# Minibinder substitutions against pyridoxine/pyridoxamine 5'-phosphate oxidase

The target is pyridoxine/pyridoxamine 5'-phosphate oxidase.

Target sequence: MDKTVADLRKDYTLEGLSELEVDLNPFIQFKKWFDQALAGQLPEPNAMTLATVTPDGKPSARMVLLKDFDERGFAFFTNYNSRKGQELAENPLAALVFWWAELERQVRICGYVEKVSETESDQYFDTRPPNSRLGAWVSNQSEVIESREVLERRMQEFYSKYENQEIPRPPHWGGLRVIPTEIEFWQGRSSRLHDRLLYSRLDNGTWKIDRLSP

Starting binder: HLTAFEFLEYAVEFADEAYARTGSKTAMFFEALFGGNPDSEYLETTEGRLYLAELKASPLYDEFLAFAERKR

Structure prediction before any mutation:
């Protein structure tokens, strides 16, 4: 039997977070924490708050799912015509927050947003089940439908249209990537103030690590 | 009760398996709604709420809830 989440919480709150022991690459450090959340069987370890802001300074936030990450940034998939998609097109600044409460851990990411490549969006779309891919077209039609029968008729029409051929990705369906300029790792501590390590991206592409006050 | 993300993940898995097994139009509808939108924000729109209500009125939705309970 692997350690329980309570055992892991005790271990991590005793160990803390040391700037002398963390990986200099914040994406490797994030992967370590992400893998530990998975090993602890935390619910929804890839769920993150996405905060956006309009050009006139109105904030908005909602939960999205992390689908991939590497040194390019943190990717999720969405409808570009959604509120979040429109806000990011107008003002491509975002914050992400991961909260792994069961391990007393938080990760805060700030950066800017770009669309992933058309190829990356096509590749992810093509992994989806055929009915999901077809659904991306059906739900894109913004008419208010009167009944389930109308939806079923439209599904049948699209099945006929794409019989014996691949379903293409709709232009509004795709990925966005948050490209971080700052990443903060936060670790709660037993009977002590928490640890906070801030990684800040430098002009040469490397990262500076600072310990922040609790 | 299911978190929003457990709901989405289990619903797509369930619907895909149900459609593969039966060819059910209701399973196809379930999969299209939940699989066609990669996050829950769509379900908060007027259109998304209407589609969700149609699915919740379906007997396939009760089967989904039983499936999801077994997965937890």
């Amino acid at each position: 039997m692997d350690k329980t989440v309570a055992d892991l919480r005790k271990d991590y709150t005793l160990e803390g977070l040391s700037e002398l022991e963390v990986d200099l690459n914040p994406f490797i450090q994030f992967k370590k924490w992400f893998d530990q959340a998975l090993a602890g069987q935390l619910p929804e370890p890839n769920a993150m708050t996405l905060a956006t802001v309009t050009p006139d300074g109105k904030p908005s936030a909602r939960m999205v799912l992390l689908k991939d990450f590497d040194e390019r940034g943190f990717a999720f998939f969405t409808n570009y015509n959604s509120r979040k998609g429109q806000e990011l097109a107008e003002n491509p600044l975002a914050a992400l927050v991961f909260w792994w409460a069961e391990l007393e851990r938080q990760v805060r990411i700030c950066g800017y947003v770009e669309k992933v490549s058309e190829t990356e969006s096509d590749q992810y779309f093509d992994t989806r089940p055929p009915n999901s891919r077809l659904g991306a077209w059906v739900s894109n039609q913004s008419e208010v439908i009167e009944s389930r029968e109308v939806l079923e008729r439209r599904m049948q029409e699209f099945y006929s249209k794409y019989e014996n051929q691949e379903i293409p990705r709709p232009p509004h369906w795709g990925g966005l990537r948050v490209i971080p300029t700052e990443i903060e790792f936060w670790q709660g501590r037993s009977s002590r103030l928490h640890d906070r390590l801030l990684y800040s991206r430098l002009d040469n592409g490397t990262w500076k690590i600072d310990r922040l006050s609790p | 009760h299911l978190t929003a993300f457990e709901f989405l993940e289990y619903a797509v898995e369930f619907a895909d398996e149900a459609y593969a097994r039966t060819g059910s139009k209701t399973a196809m509808f379930f999969e299209a709604l939940f699989g066609g939108n990669p996050d829950s924000e769509y379900l908060e729109t007027t259109e998304g709420r209407l589609y969700l209500a149609e699915l919740k009125a379906s007997p396939l939705y009760d089967e989904f809830l039983a499936f999801a309970e077994r997965k937890r």

Every structure and effect described here is a computed prediction, not a measurement.

## Step 1: D16→Y, D39→Q, E41→Y

With D16→Y, D39→Q and E41→Y, the binder scores far below the starting design. Originally, D16 rests against target P129, D39 hydrogen-bonds to target T78, and both D39 and E41 form salt bridges with target K84. The variant cannot be placed reliably, perhaps because that lysine loses both acidic partners.

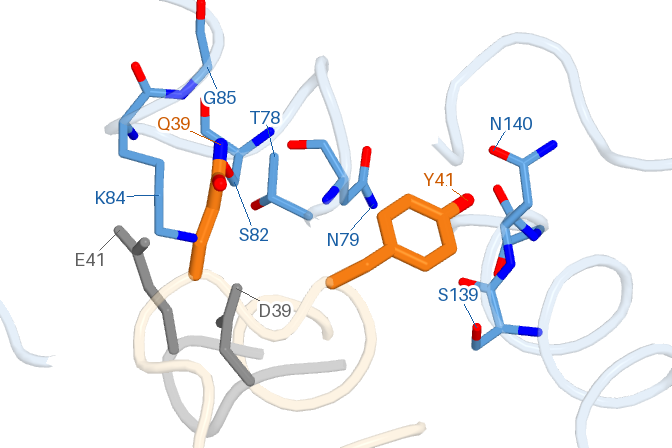
E41→Y and D39→Q overlaid on the earlier pose near target T78, S82 and K84, with old side chains gray, new ones orange and target residues blue. These views use one predicted model apiece and draw its polar contacts as dashes; some don't hold up in repeat predictions, and the text doesn't count them.

## Step 2: Y51→V

Predicted affinity is much higher with Y51→V. The tyrosine packs against target I145, whereas valine only grazes target L151. Binder T26 loses its hydrogen bond to target R148, but F29 gains packing against target E152 and M155, and L33 against target V138. Removing bulk from helix 4 may let helix 2 settle more closely. V51 is carried forward.

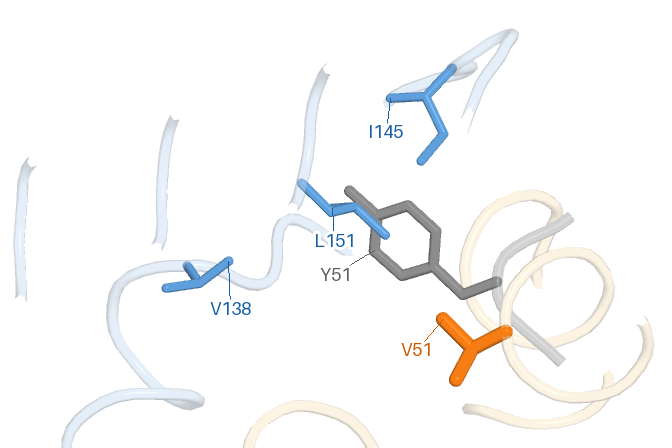
Y51→V with target V138, I145 and L151.

## Step 3: E9→R

E9→R leaves predicted affinity about level with the best design so far. In helix 1, glutamate just brushes target L65, while arginine packs against it and forms a salt bridge with target E44. The added contacts bring no evident benefit, and E9 stays.

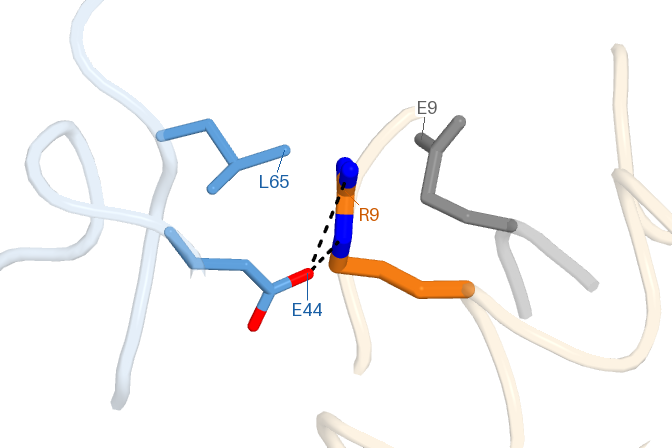
E9→R beside target E44 and L65.

## Step 4: E6→H, E47→V, L50→Q

The variant with E6→H, E47→V and L50→Q is predicted to bind much more weakly. H6 removes a like-charge pairing with target E44. In helix 4, however, V47 cannot make the glutamate's hydrogen bonds to target S139 and the N140 backbone, and Q50 keeps little of the leucine's packing against target I145, S147 and R148. These losses probably outweigh the charge relief.

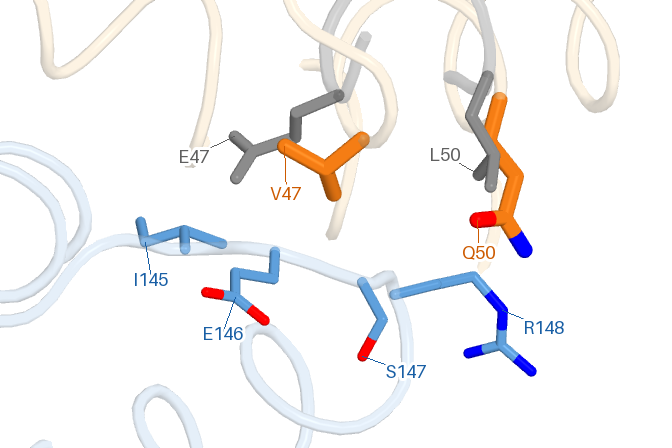
E47→V and L50→Q near target I145, S147 and R148, with the old binder overlaid on the new pose.

## Step 5: F29→I, E31→N, V51→N

Together, F29→I, E31→N and V51→N have a strongly negative predicted effect. Beforehand, F29 lies against target R148, L151, E152 and M155, E31 hydrogen-bonds to target N131, and V51 skims target L151. No dependable pose emerges for the variant, so loss of the aromatic ring is only a plausible cause.

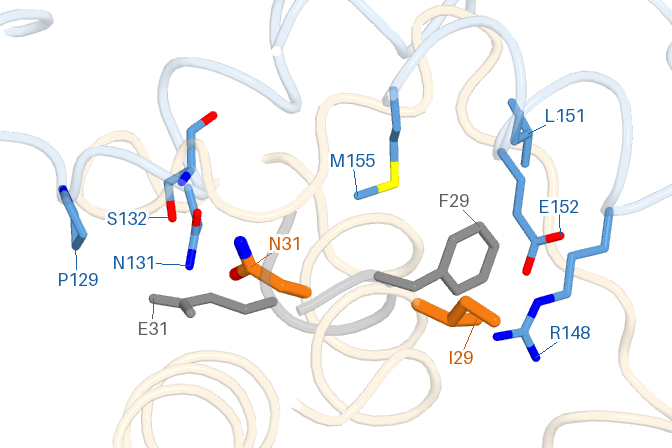
F29→I and E31→N overlaid on the earlier pose, with target N131, L151 and M155.

## Step 6: F29→D, A32→S, E54→K

Predicted affinity is far lower with F29→D, A32→S and E54→K. The substitutions remove two nonpolar side chains that meet target M155 and reverse a charge that pairs with target R148. The new binding geometry is uncertain, but D29 could be repelled by target E152, and K54 by target R148.

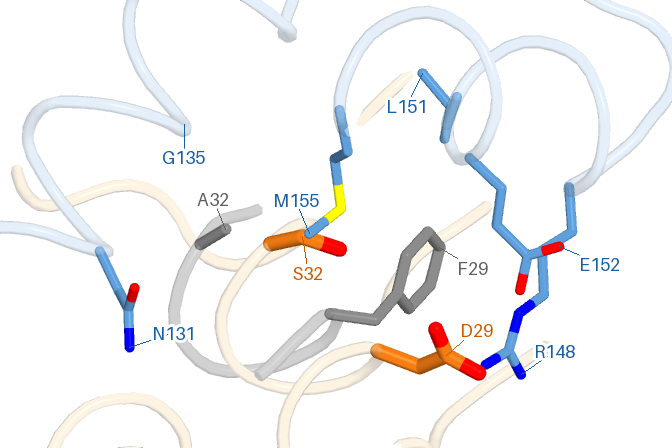
A32→S and F29→D overlaid on the earlier pose, with target N131, E152 and M155.

## Step 7: E9→R, E31→A, T46→P

Combining E9→R, E31→A and T46→P gives a variant that scores above the best design so far. R9 again pairs with target E44. A31 still touches target N131 without the glutamate's hydrogen bond, and P46 replaces threonine against target V144. Since R9 alone is neutral, the gain probably involves one or both of the others, though the contacts do not show how. All three are kept.

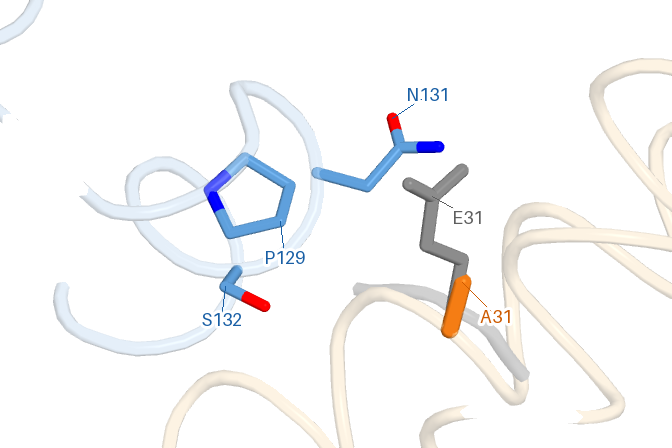
E31→A with target P129, N131 and S132.

## Step 8: L8→W, T26→D, P46→K

With L8→W, T26→D and P46→K, the design is predicted to bind more tightly. The large W8 reaches target L65, where leucine has no lasting contact. D26 turns a glancing contact with target R148 into a salt bridge, and K46 stays against target V144. Either the added packing or the charge pair could account for the gain. All three are carried forward.

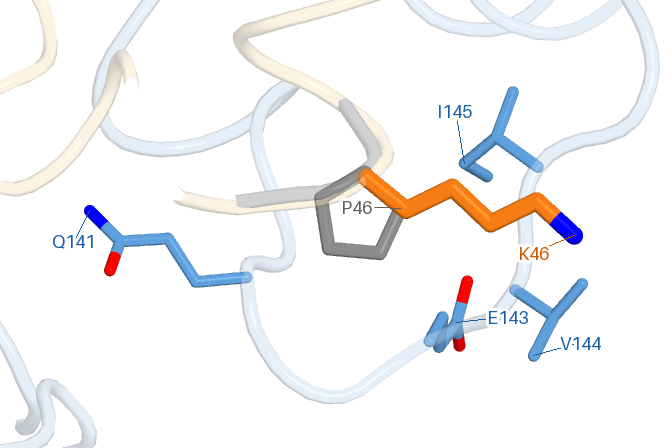
P46→K near target Q141, E143 and V144.

## Step 9: F29→I, L33→Y, E41→Q

The predicted effect of F29→I, L33→Y and E41→Q is negative. Of the phenylalanine's partners, I29 retains only target E152. Neutral Q41 hydrogen-bonds to target K84 but gives up the salt bridges to target R62 and K84. Y33 adds packing against target M155 and a hydrogen bond to the target L151 backbone, apparently too little to compensate.

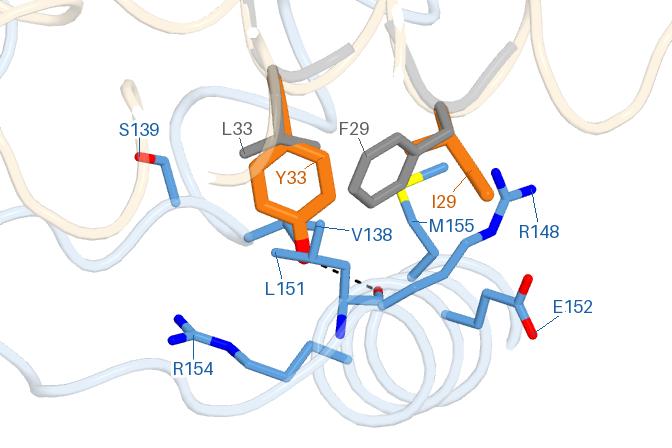
L33→Y and F29→I with target V138, L151, E152 and M155.

## Step 10: D16→N, Y19→L, S40→P

D16→N, Y19→L and S40→P lower the predicted affinity. Like the residues they replace, N16 and P40 hardly reach the target, and L19 lies against target N131. Binder M28 and A31 lose packing against target Y159 and N131 respectively, but these modest shifts do not clearly explain the result.

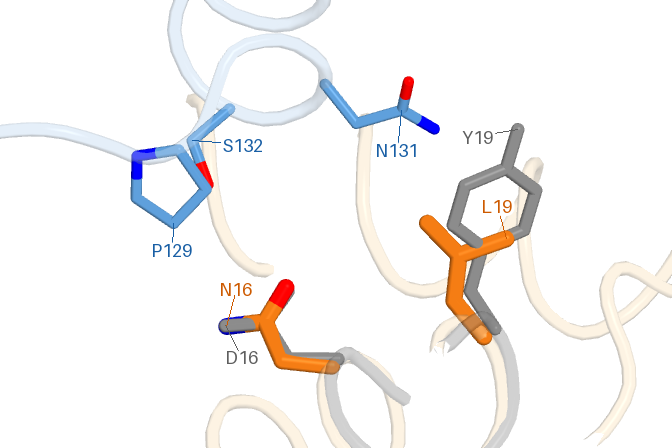
Y19→L and D16→N beside target P129, N131 and S132.

## Step 11: M28→W, F29→Q, Y42→S

A variant carrying M28→W, F29→Q and Y42→S scores far below the best design so far. W28 exchanges contact with target Y159 for target N131. Q29 offers a hydrogen bond to target R148 in place of the ring's broad packing, and the short S42 no longer reaches target Q141. New polar contacts seem a poor substitute for the lost aromatic surface.

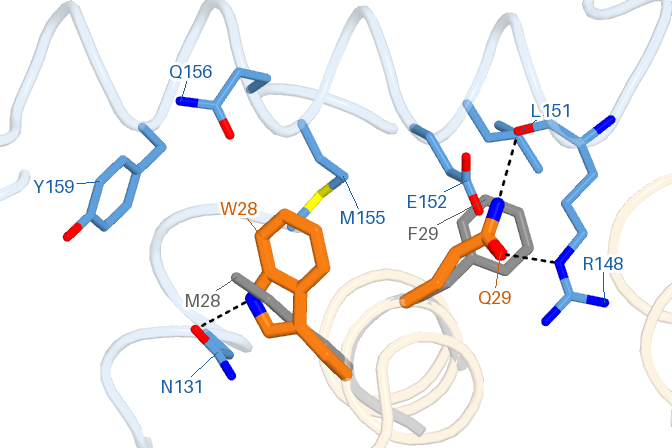
F29→Q and M28→W with target N131, R148, M155 and Y159.

## Step 12: K25→W, F29→D, E47→Q

Much weaker binding is predicted for K25→W, F29→D and E47→Q. The original K25 only skims target R148, whereas F29 packs extensively and E47 hydrogen-bonds to target S139 and the N140 backbone. The latter two positions are therefore likelier causes, although the variant has no trustworthy pose to inspect.

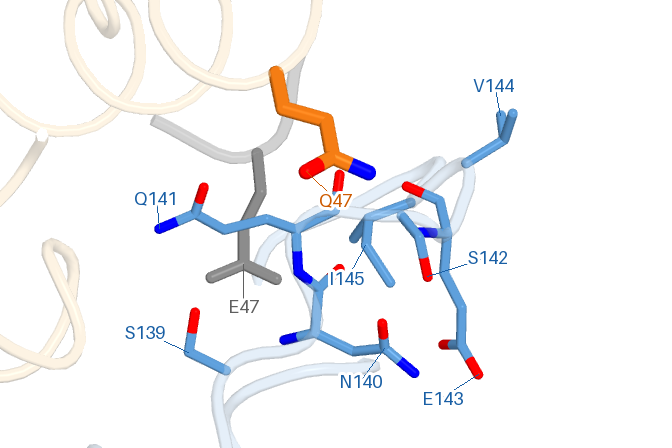
E47→Q overlaid on the earlier pose, near target S139, N140 and I145.

## Step 13: M28→F, L33→F, P38→D

Predicted affinity is lower after M28→F, L33→F and P38→D. F28 adds contact with target N131 and L134, F33 keeps the leucine's partners, and D38 gains a salt bridge to target R128. However, binder D39 and E41 lose their hydrogen bonds to target T78 and S82. The rigid proline may help position these neighbours, but its effect is not isolated.

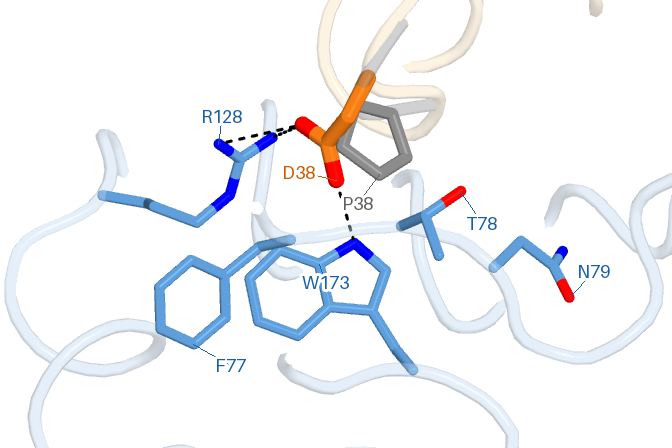
P38→D among target F77, T78, R128 and W173.

## Step 14: F29→D, A32→S, G35→H

F29→D, A32→S and G35→H have a large negative predicted effect. D29 loses the ring's packing and puts a negative charge near target E152. S32 shifts from target M155 to target N131, and H35 touches target S132 without the glycine's backbone hydrogen bond. Binder M28 also leaves target M155 and Y159, suggesting that helix 2 loses its nonpolar seating.

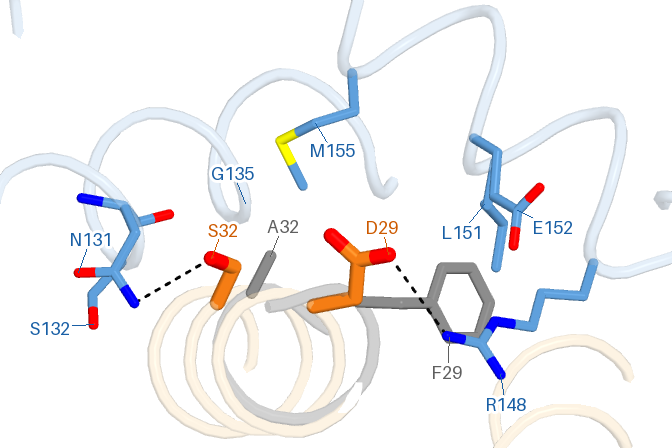
A32→S and F29→D with target N131, E152 and M155.

## Step 15: F29→N

On its own, F29→N scores far below the best design so far. Asparagine touches target M155 and hydrogen-bonds to target Y159, but lets go of target R148, L151 and E152. Binder Y19, M28 and A31 lose packing too. This substitution isolates position 29 and suggests that a small polar group cannot replace a broad nonpolar ring against this target helix.

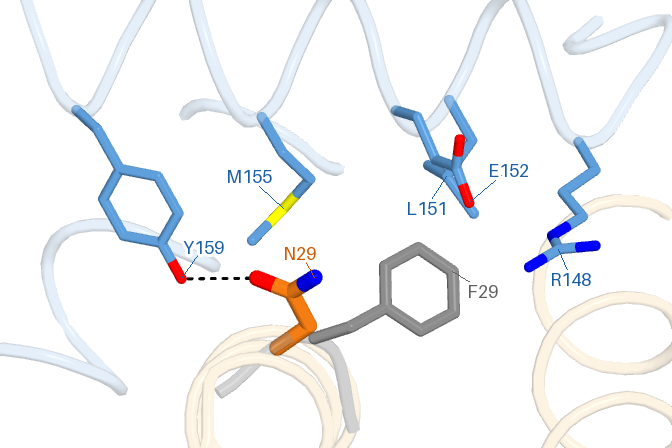
F29→N with target R148, L151, E152, M155 and Y159.

## Step 16: R9→H

The predicted effect of R9→H is roughly neutral. Histidine replaces the salt bridge to target E44 with a hydrogen bond and no longer packs against target L65. As in step 3, the charge pair appears to matter little. R9 is retained.

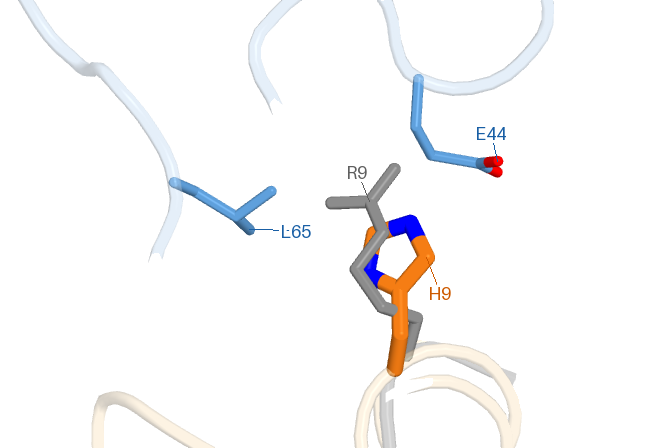
R9→H beside target E44 and L65.

## Step 17: F5→Y

Predicted affinity is essentially unchanged by F5→Y. The ring remains against target M63 and L65, losing target A47 while gaining a hydrogen bond to target E44. Either aromatic residue seems to suit this patch, and F5 stays.

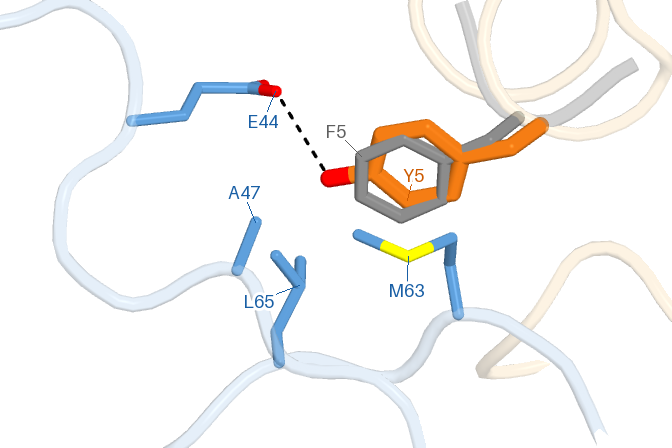
F5→Y with target E44, A47, M63 and L65.

## Final design

The best design overall comes from step 8 and scores far above the start. Its net substitutions are L8→W, E9→R, T26→D, E31→A, T46→K and Y51→V.

Final binder: HLTAFEFWRYAVEFADEAYARTGSKDAMFFAALFGGNPDSEYLETKEGRLVLAELKASPLYDEFLAFAERKR

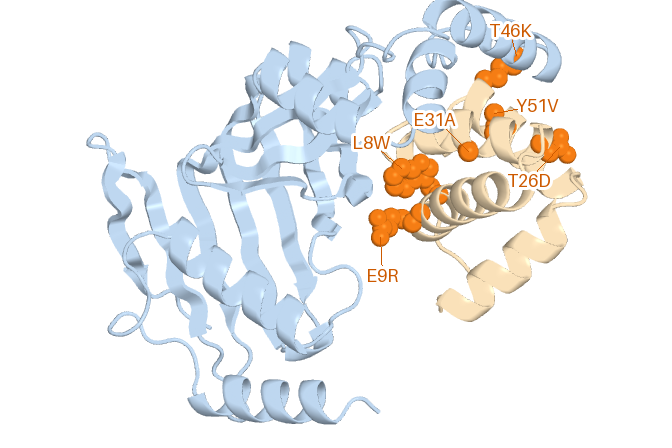
The final complex, with the target pale blue, the binder pale orange and side chains that differ from the start as orange spheres.

## What the predictions favor

The predictions favor a nonpolar face on binder helix 2, where M28, F29, A32 and L33 cover target V138, L151, M155 and Y159. Phenylalanine at 29 is the clearest preference: every variant with isoleucine, aspartate, glutamine or asparagine there scores lower, although only asparagine is tested alone. At binder position 51, the small valine is strongly preferred to tyrosine.

Around this core, the favored design has acidic side chains facing basic ones: D26 and E54 at target R148, and D39 and E41 at target K84. It also keeps E47 hydrogen-bonded to target S139 and P38 against target F77 and W173. Support for these choices comes from grouped substitutions, so their individual weights are uncertain.

On helix 1, the binder's aromatic residues 5 and 8 cover target L65. Position 5 accepts phenylalanine or tyrosine, and position 9 tolerates either charge. The predictions argue against smaller or polar residues at 29, tyrosine's bulk at 51, and removing the acids at 39, 41, 47 and 54.